# Minibinder substitutions against a WYL domain-containing protein

A tryptophan sits on a loop just past the end of a strand, offering its broad indole ring to a binder. Alongside it, a tyrosine and several valines form a largely nonpolar surface with charged residues at its edges. This site belongs to the target, a WYL domain-containing protein from Actinomadura, and the sequence may represent just one domain.

Target sequence: MSPSLSRDAELRVLGALCRALIARGLCVQMRDAIPGLTITRPGGTTKDVVGYVVVNRRKGVVSWWRVDNLHPVKDLDVAADRISAFMTEPAASYPPGHRP

Starting minibinder, 78 residues: MRREVKRLLWELNEASRGEGLPLDFFRIYYDLVNGDTPAAAEVLRRLRGRFRTPRQRRLYDEIFRLMREIIRRERAAQ

Here is the predicted structure of the unmutated complex.
Amino acid sequence: MSPSLSRDAELRVLGALCRALIARGLCVQMRDAIPGLTITRPGGTTKDVVGYVVVNRRKGVVSWWRVDNLHPVKDLDVAADRISAFMTEPAASYPPGHRP
Amino acid sequence: MRREVKRLLWELNEASRGEGLPLDFFRIYYDLVNGDTPAAAEVLRRLRGRFRTPRQRRLYDEIFRLMREIIRRERAAQ
């Protein structure tokens, strides 16, 4: 179990993940007031948030809001790959609530 | 239990799309992930008046019930 992350480490993780997601073609914004990332739909407005990413500082994992998608902070490229793959998967890979 | 709360909360977020609440749901999610379920529940409670459809109200009620159960279990474990 890794030690709890400092606030500076939390922000560094989010910055690195943000860059990795943008490099993979996702529309991502880093938030100040609540440390985390918002992901918007490709081609949608900036108000069309489809995902939230936060850090669990005590566990040292990135948590992506769908269902318990947890990734160690040391594996940010794996996290970015997983998030990007989910956002681009065919609708048959999703629960109900098909993408248009 | 936390997994189910997250799933239902996402469904409520989807049912509320266009209500101008994405930062509120972000706060709830952040608090829940970091184990502060009382804070998450308080933010959710303050939004109750914004949930107008039967689907939103049903989801709100179930999420809030589960959050209270998590709080109860964690207090009993202390």

Every structure and every effect on binding described here comes from computation, not measurement.

The binder's second helix lays Phe26, Tyr29, Tyr30 and Val33 across the target's strands and neighboring loops, while its first helix meets the loop around target Trp65. Each trial modifies the template, meaning the best design so far, and is compared with it.

## The middle of the second helix

Trial 1 changes binder Tyr29 to Met, which is predicted to impair binding. The tyrosine rests against target Tyr52, Val54 and Trp65, and hydrogen bonds to Ser63 and the backbone from Ser63 to Trp65. Methionine lacks both ring and hydroxyl, a plausible cause, although the variant cannot be placed reliably enough to read its contacts.

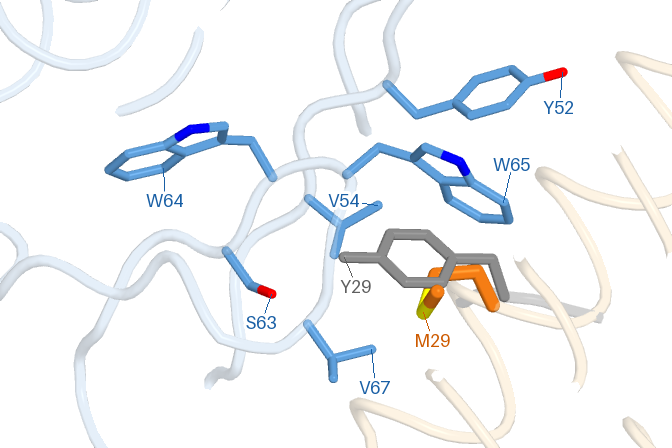
Binder Tyr29 to Met, with the old side chain gray, the new one orange, and target residues including Tyr52, Ser63 and Trp65 blue. Each close-up shows one of several predicted models, with close polar atoms joined by dashes; some don't hold up in repeat predictions, and the text doesn't count them.

In trial 2, binder Val33 to Phe ranks lower. One turn along from Tyr29, the valine fits against target Val54, Asn56 and Ser63, and its backbone hydrogen bonds to Asn56. The variant's binding mode is uncertain, so crowding by the larger ring is only an inference.

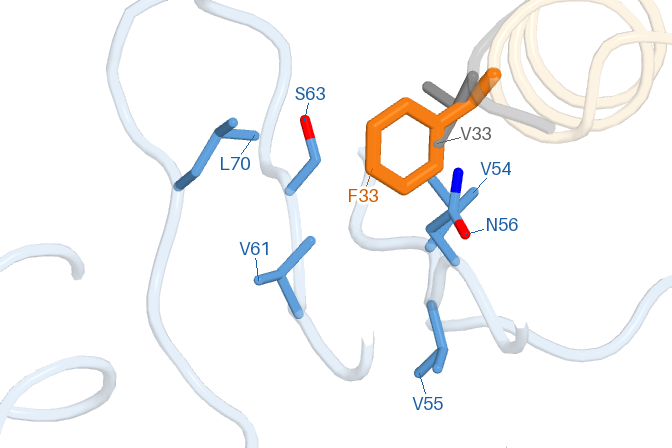
Binder Val33 to Phe, near target Val54, Asn56 and Ser63.

Trial 3, binder Val33 to Arg, is strongly disfavored by the calculation. No dependable arrangement of the complex emerges. A long, charged side chain probably suits the space beside target Val54 poorly compared with a compact, nonpolar one.

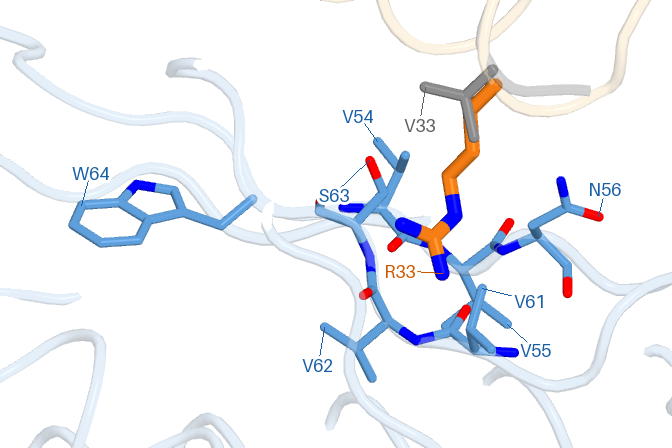
Binder Val33 to Arg, overlaid on the template's pose beside target Val54, Asn56 and Ser63.

With binder Tyr29 to Lys in trial 4, predicted affinity decreases. Lysine can donate hydrogen bonds, but it has no flat ring to lay against target Tyr52 and Val54. That difference may matter, though the model leaves the new contacts unresolved.

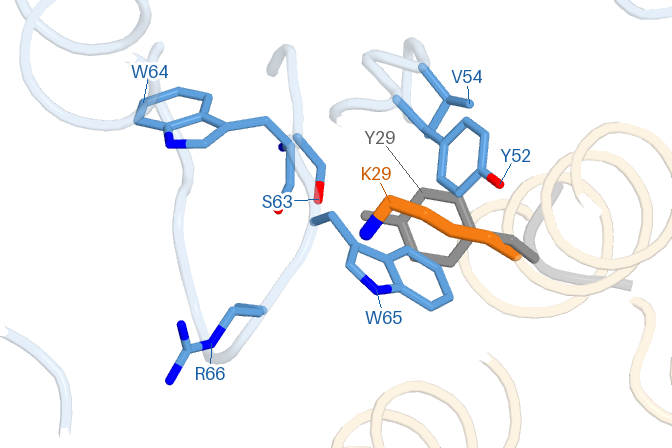
Binder Tyr29 to Lys, with target Tyr52, Val54, Ser63 and Trp65.

Trial 5 takes binder Tyr29 to Glu and ranks far lower. Again the complex has no trustworthy geometry. Glutamate gives up the aromatic surface, and removing water from its carboxylate in the tyrosine's place would probably be costly. The starting design remains the template.

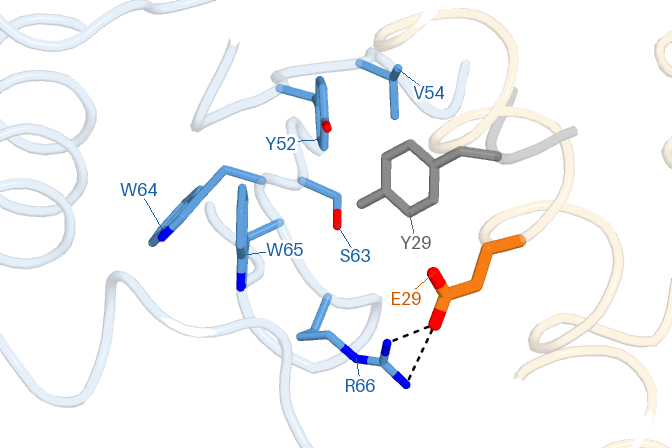
Binder Tyr29 to Glu, with target Val54, Ser63, Trp64 and Trp65.

## Around the target's Ile34 loop

Trial 6 combines binder Phe26 to Met with Tyr30 to Arg, and the pair is predicted to improve binding. Met26 keeps the phenylalanine's contacts with target Arg31, Ile34, Gly36, Thr38 and Tyr52, exchanging Val54 for Leu37. Arg30 still lies along target Ile34, Pro35 and Val54, and adds a salt bridge to Glu10 despite the nearby positive charge of Arg57. The bridge may help, but neither substitution is tested alone. Both enter the template.

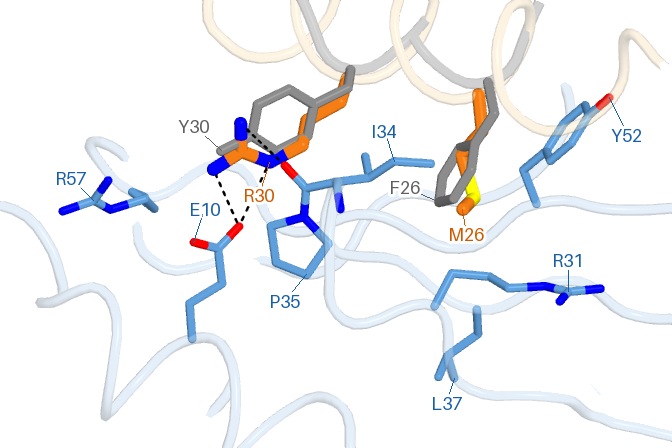
Binder Phe26 to Met and Tyr30 to Arg, with target Glu10, Arg31, Ile34 and Tyr52.

In trial 7, binder Arg30 to Met together with Gly35 to Asp is disfavored by the calculation. Met30 retains target Ile34 and Val54 but loses Pro35 and the Glu10 salt bridge, and binder Arg27 also leaves Ile34. Binder position 35, in the loop after the second helix, only grazes the target, at Arg58 before and Lys59 after. The missing bridge is a reasonable suspect, though replacing a flexible glycine could also contribute.

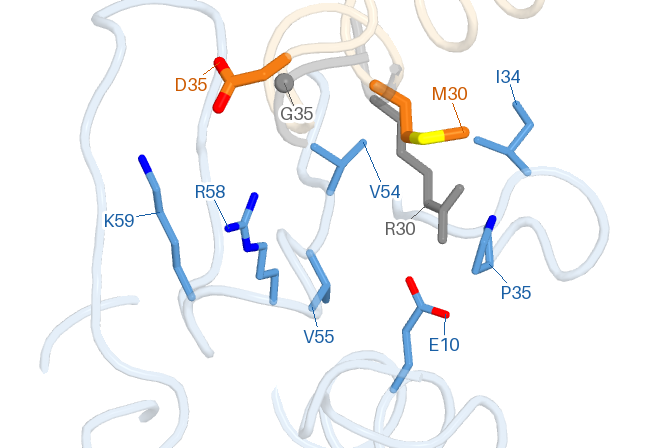
Binder Arg30 to Met and Gly35 to Asp, with target Glu10, Ile34, Arg58 and Lys59.

Trial 8 changes binder Leu23 to Lys, and predicted affinity decreases. Near the start of the second helix, the leucine leans on target Arg31 and Ile34. Lysine instead brings a positive charge close to Arg31, suggesting that repulsion replaces useful nonpolar contact. Elsewhere, binder Trp10, Arg27 and Tyr29 lose touch with target Val50, Ile34 and Tyr52, respectively.

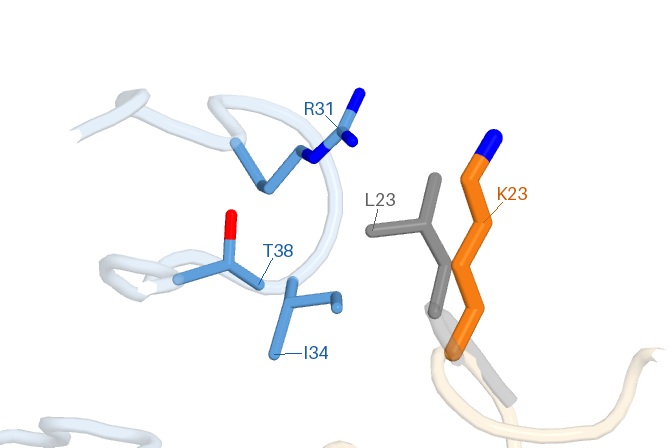
Binder Leu23 to Lys, beside target Arg31, Ile34 and Thr38.

## Target Tyr52 and the flanks of the site

Trial 9 pairs binder Trp10 to Glu with Asn34 to Lys and ranks lower. In the template, Trp10 on the first helix covers target Val50, Tyr52 and Trp65. Asn34, at the end of the second helix, hydrogen bonds to the backbone of target Val55 and Arg57, and through its own backbone to Arg58. Either set of interactions could be missed, but the variant's placement is too uncertain to tell.

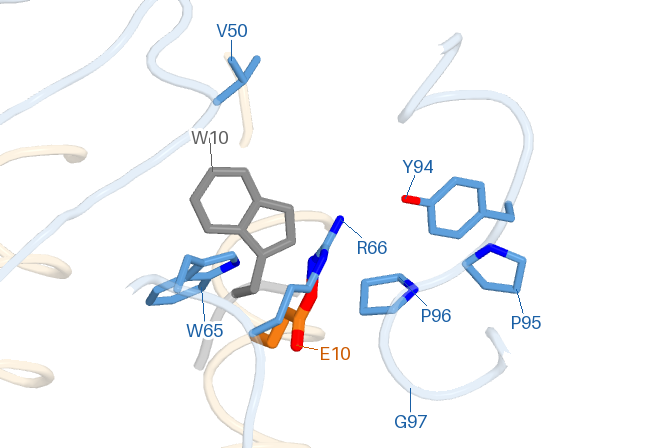
Binder Trp10 to Glu, with target Val50, Trp65 and Arg66.

In trial 10, binder Met26 to Leu is favored by the calculation. Leucine stays against target Arg31, Ile34, Gly36 and Tyr52 while giving up Leu37 and Thr38, so the contacts alone do not explain the gain. Its branched, less flexible side chain may cost less to hold in place. Leu26 is carried forward.

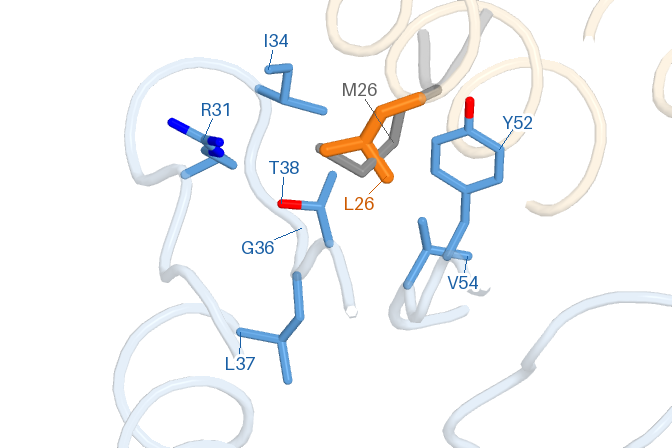
Binder Met26 to Leu, among target Arg31, Ile34, Gly36 and Tyr52.

## The target's Trp65 and Arg57 loops

Trial 11, binder Lys6 to Arg, leaves predicted affinity essentially unchanged. In the current template this first-helix lysine has no persistent partner. Arg6 forms a salt bridge with target Asp68 and a backbone hydrogen bond to Trp65, while binder Leu9 and Phe25 gain contact with Trp65, and binder Tyr29 with target Ser63. These additions bring no clear advantage, and the template keeps Lys6.

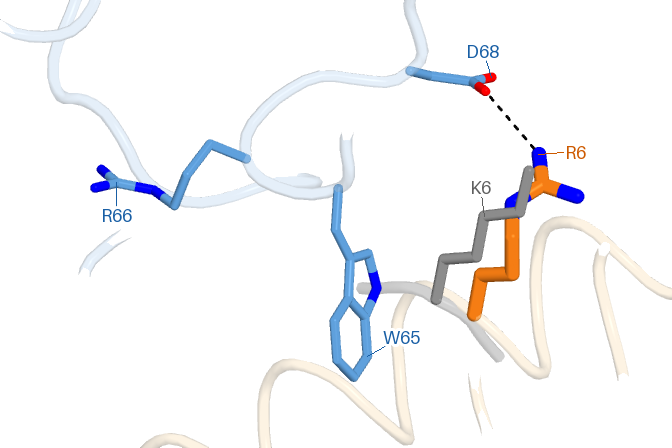
Binder Lys6 to Arg, beside target Trp65, Arg66 and Asp68.

Trial 12 makes binder Glu11 to Arg and Asn34 to Phe, a combination predicted to impair binding. Position 11, on the first helix, makes no lasting target contact with either side chain. Phe34 merely brushes target Glu10, Val55, Asn56 and Arg57, and the asparagine's hydrogen bonds disappear. Their loss is the more visible explanation, but an effect of Arg11 cannot be excluded.

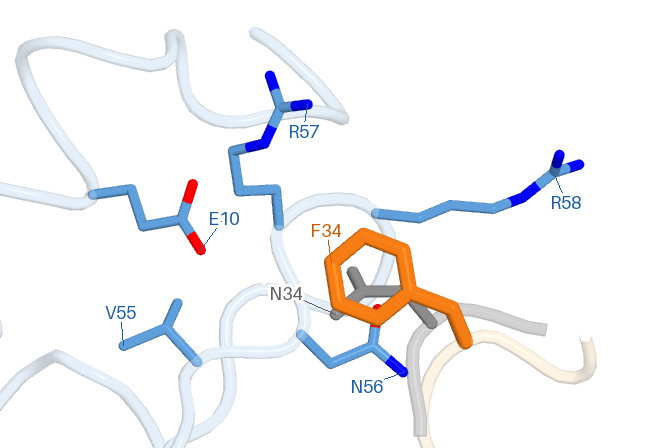
Binder Asn34 to Phe, with target Glu10, Val55, Asn56 and Arg57.

Binder Trp10 to Met, in trial 13, ranks lower. The tryptophan touches target Tyr52 and Trp65, whereas methionine touches Trp65 and Arg66. Binder Arg17, in the loop between the first two helices, also loses its hydrogen bond to the backbone of target Val49. Reduced coverage of Tyr52, with nothing to compensate, may account for the result.

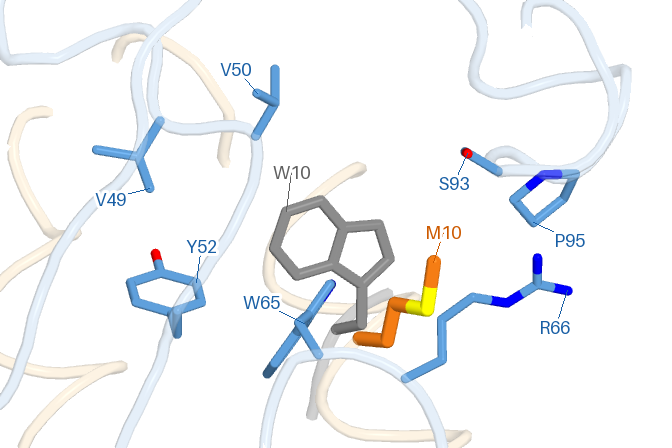
Binder Trp10 to Met, with target Val49, Tyr52, Trp65 and Arg66.

Trial 14 joins binder Tyr29 to Thr with Asn34 to Ile, and predicted affinity decreases sharply. The short threonine only skims target Tyr52, losing the tyrosine's contacts with Val54 and Trp64 and its hydrogen bonds to Ser63 and the Trp64 backbone. Ile34 trades the asparagine's hydrogen bonds for faint contact with target Val55 and Asn56, and binder Arg17 releases target Val49. Losses at both positions probably add up.

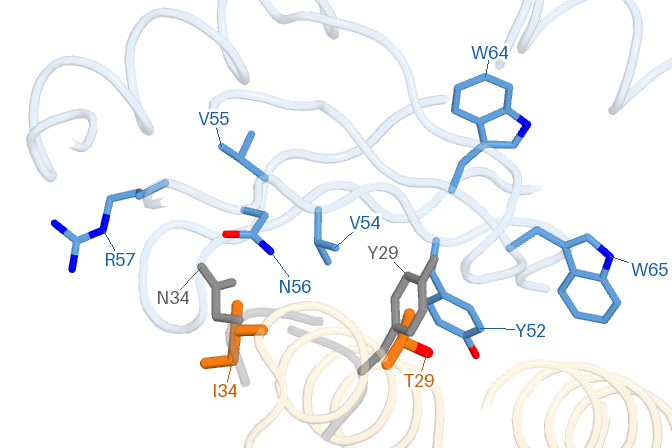
Binder Tyr29 to Thr and Asn34 to Ile, with target Tyr52, Val55, Asn56 and Trp64.

Trial 15 joins binder Trp10 to Val with Asn13 to Met, and predicted affinity increases. Val10 leaves target Tyr52 and scarcely reaches Trp65. One turn along the first helix, Met13 lies against Tyr52 without the asparagine's hydrogen bond. Binder Leu26 gains target Leu37, while binder Arg17 loses its bond to target Val49. Methionine may supply nonpolar cover for Tyr52 that makes the tryptophan dispensable, but the gain belongs to the pair. Both substitutions pass into the template.

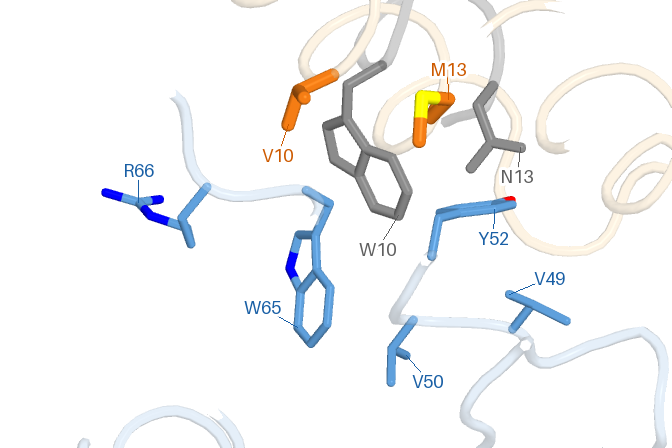
Binder Trp10 to Val and Asn13 to Met, with target Val50, Tyr52 and Trp65.

## The strands beneath the second helix

In trial 16, binder Pro22 to Ile with Tyr29 to Gln is heavily disfavored by the calculation. At the start of the helix, Ile22 keeps the proline's contact with target Val49 but not Tyr52. Gln29 makes only glancing contact with target Val54 and Val67, and the hydrogen bonds to Ser63 and Trp64 vanish. Binder Leu26 also loses target Leu37. A new salt bridge from binder Arg17 to target Asp48 and contact between binder Val33 and target Val67 do not compensate. The result fits the other Tyr29 replacements, though Ile22 may share responsibility.

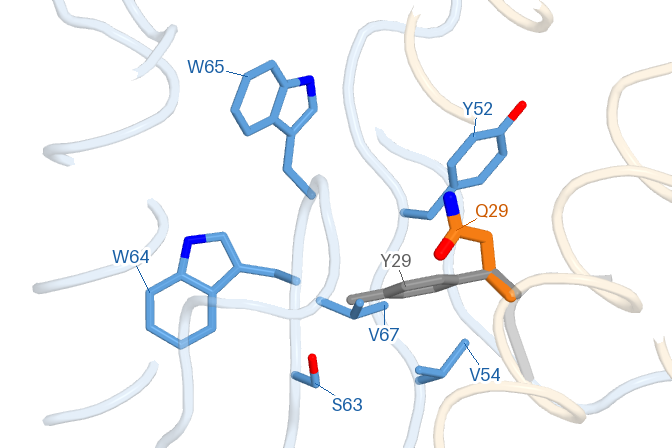
Binder Tyr29 to Gln, with target Val54, Ser63, Trp64 and Val67.

Trial 17, binder Arg27 to Phe with Val33 to Thr, ranks far lower. Phe27 touches target Ile34 as the arginine does. Thr33 preserves the valine's interactions with target Val54 and Asn56 but loses Ser63. Binder Leu26 loses target Leu37, while binder Pro22 and Arg30 gain hydrogen bonds to target Tyr52 and the Ile34 backbone, respectively. These modest shifts do not explain so large a drop, although a hydroxyl in place of a valine methyl may be unwelcome here.

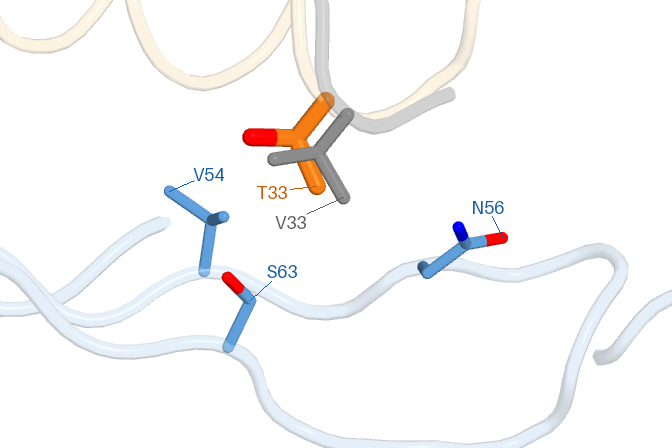
Binder Val33 to Thr, beside target Val54, Asn56 and Ser63.

## The whole interface

The design from trial 15 is the best overall and ranks far higher than the start. It carries Trp10 to Val, Asn13 to Met, Phe26 to Leu and Tyr30 to Arg, and its interface is predicted with confidence.

Final sequence: MRREVKRLLVELMEASRGEGLPLDFLRIYRDLVNGDTPAAAEVLRRLRGRFRTPRQRRLYDEIFRLMREIIRRERAAQ

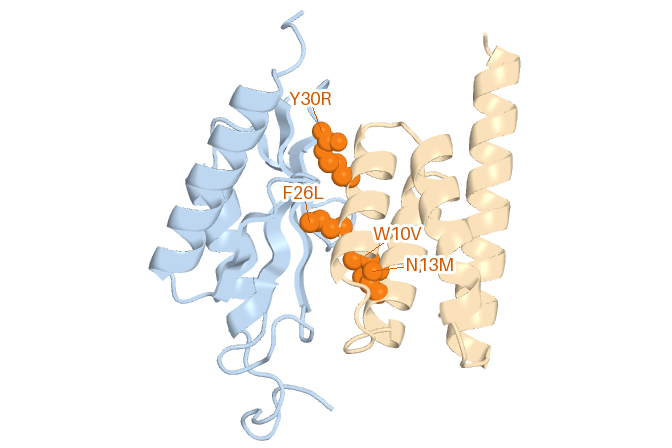
The final complex, with the target pale blue, the binder pale orange, and side chains that differ from the start as orange spheres.

The predictions favor a binder whose second helix carries the interface. Tyr29 combines a ring against target Val54 and Trp64 with hydrogen bonds to Ser63 and the Trp64 backbone, and every variant replacing it ranks lower, although no other aromatic is tried. Binder position 33 appears to need a small, nonpolar side chain such as valine. Beside target Arg31, leucine is favored over lysine at binder position 23 and over methionine at 26.

Evidence for the other positions comes largely from paired substitutions. It favors binder Arg30 reaching target Glu10, binder Asn34 hydrogen bonding to the target backbone, and binder Met13 against target Tyr52, accompanied by Val10. An extra salt bridge from binder position 6 brings no clear predicted benefit. The calculations argue against charge at binder positions 23, 29 and 33, against bulk at 33, and against giving up the hydrogen-bonding side chains at 29 and 34.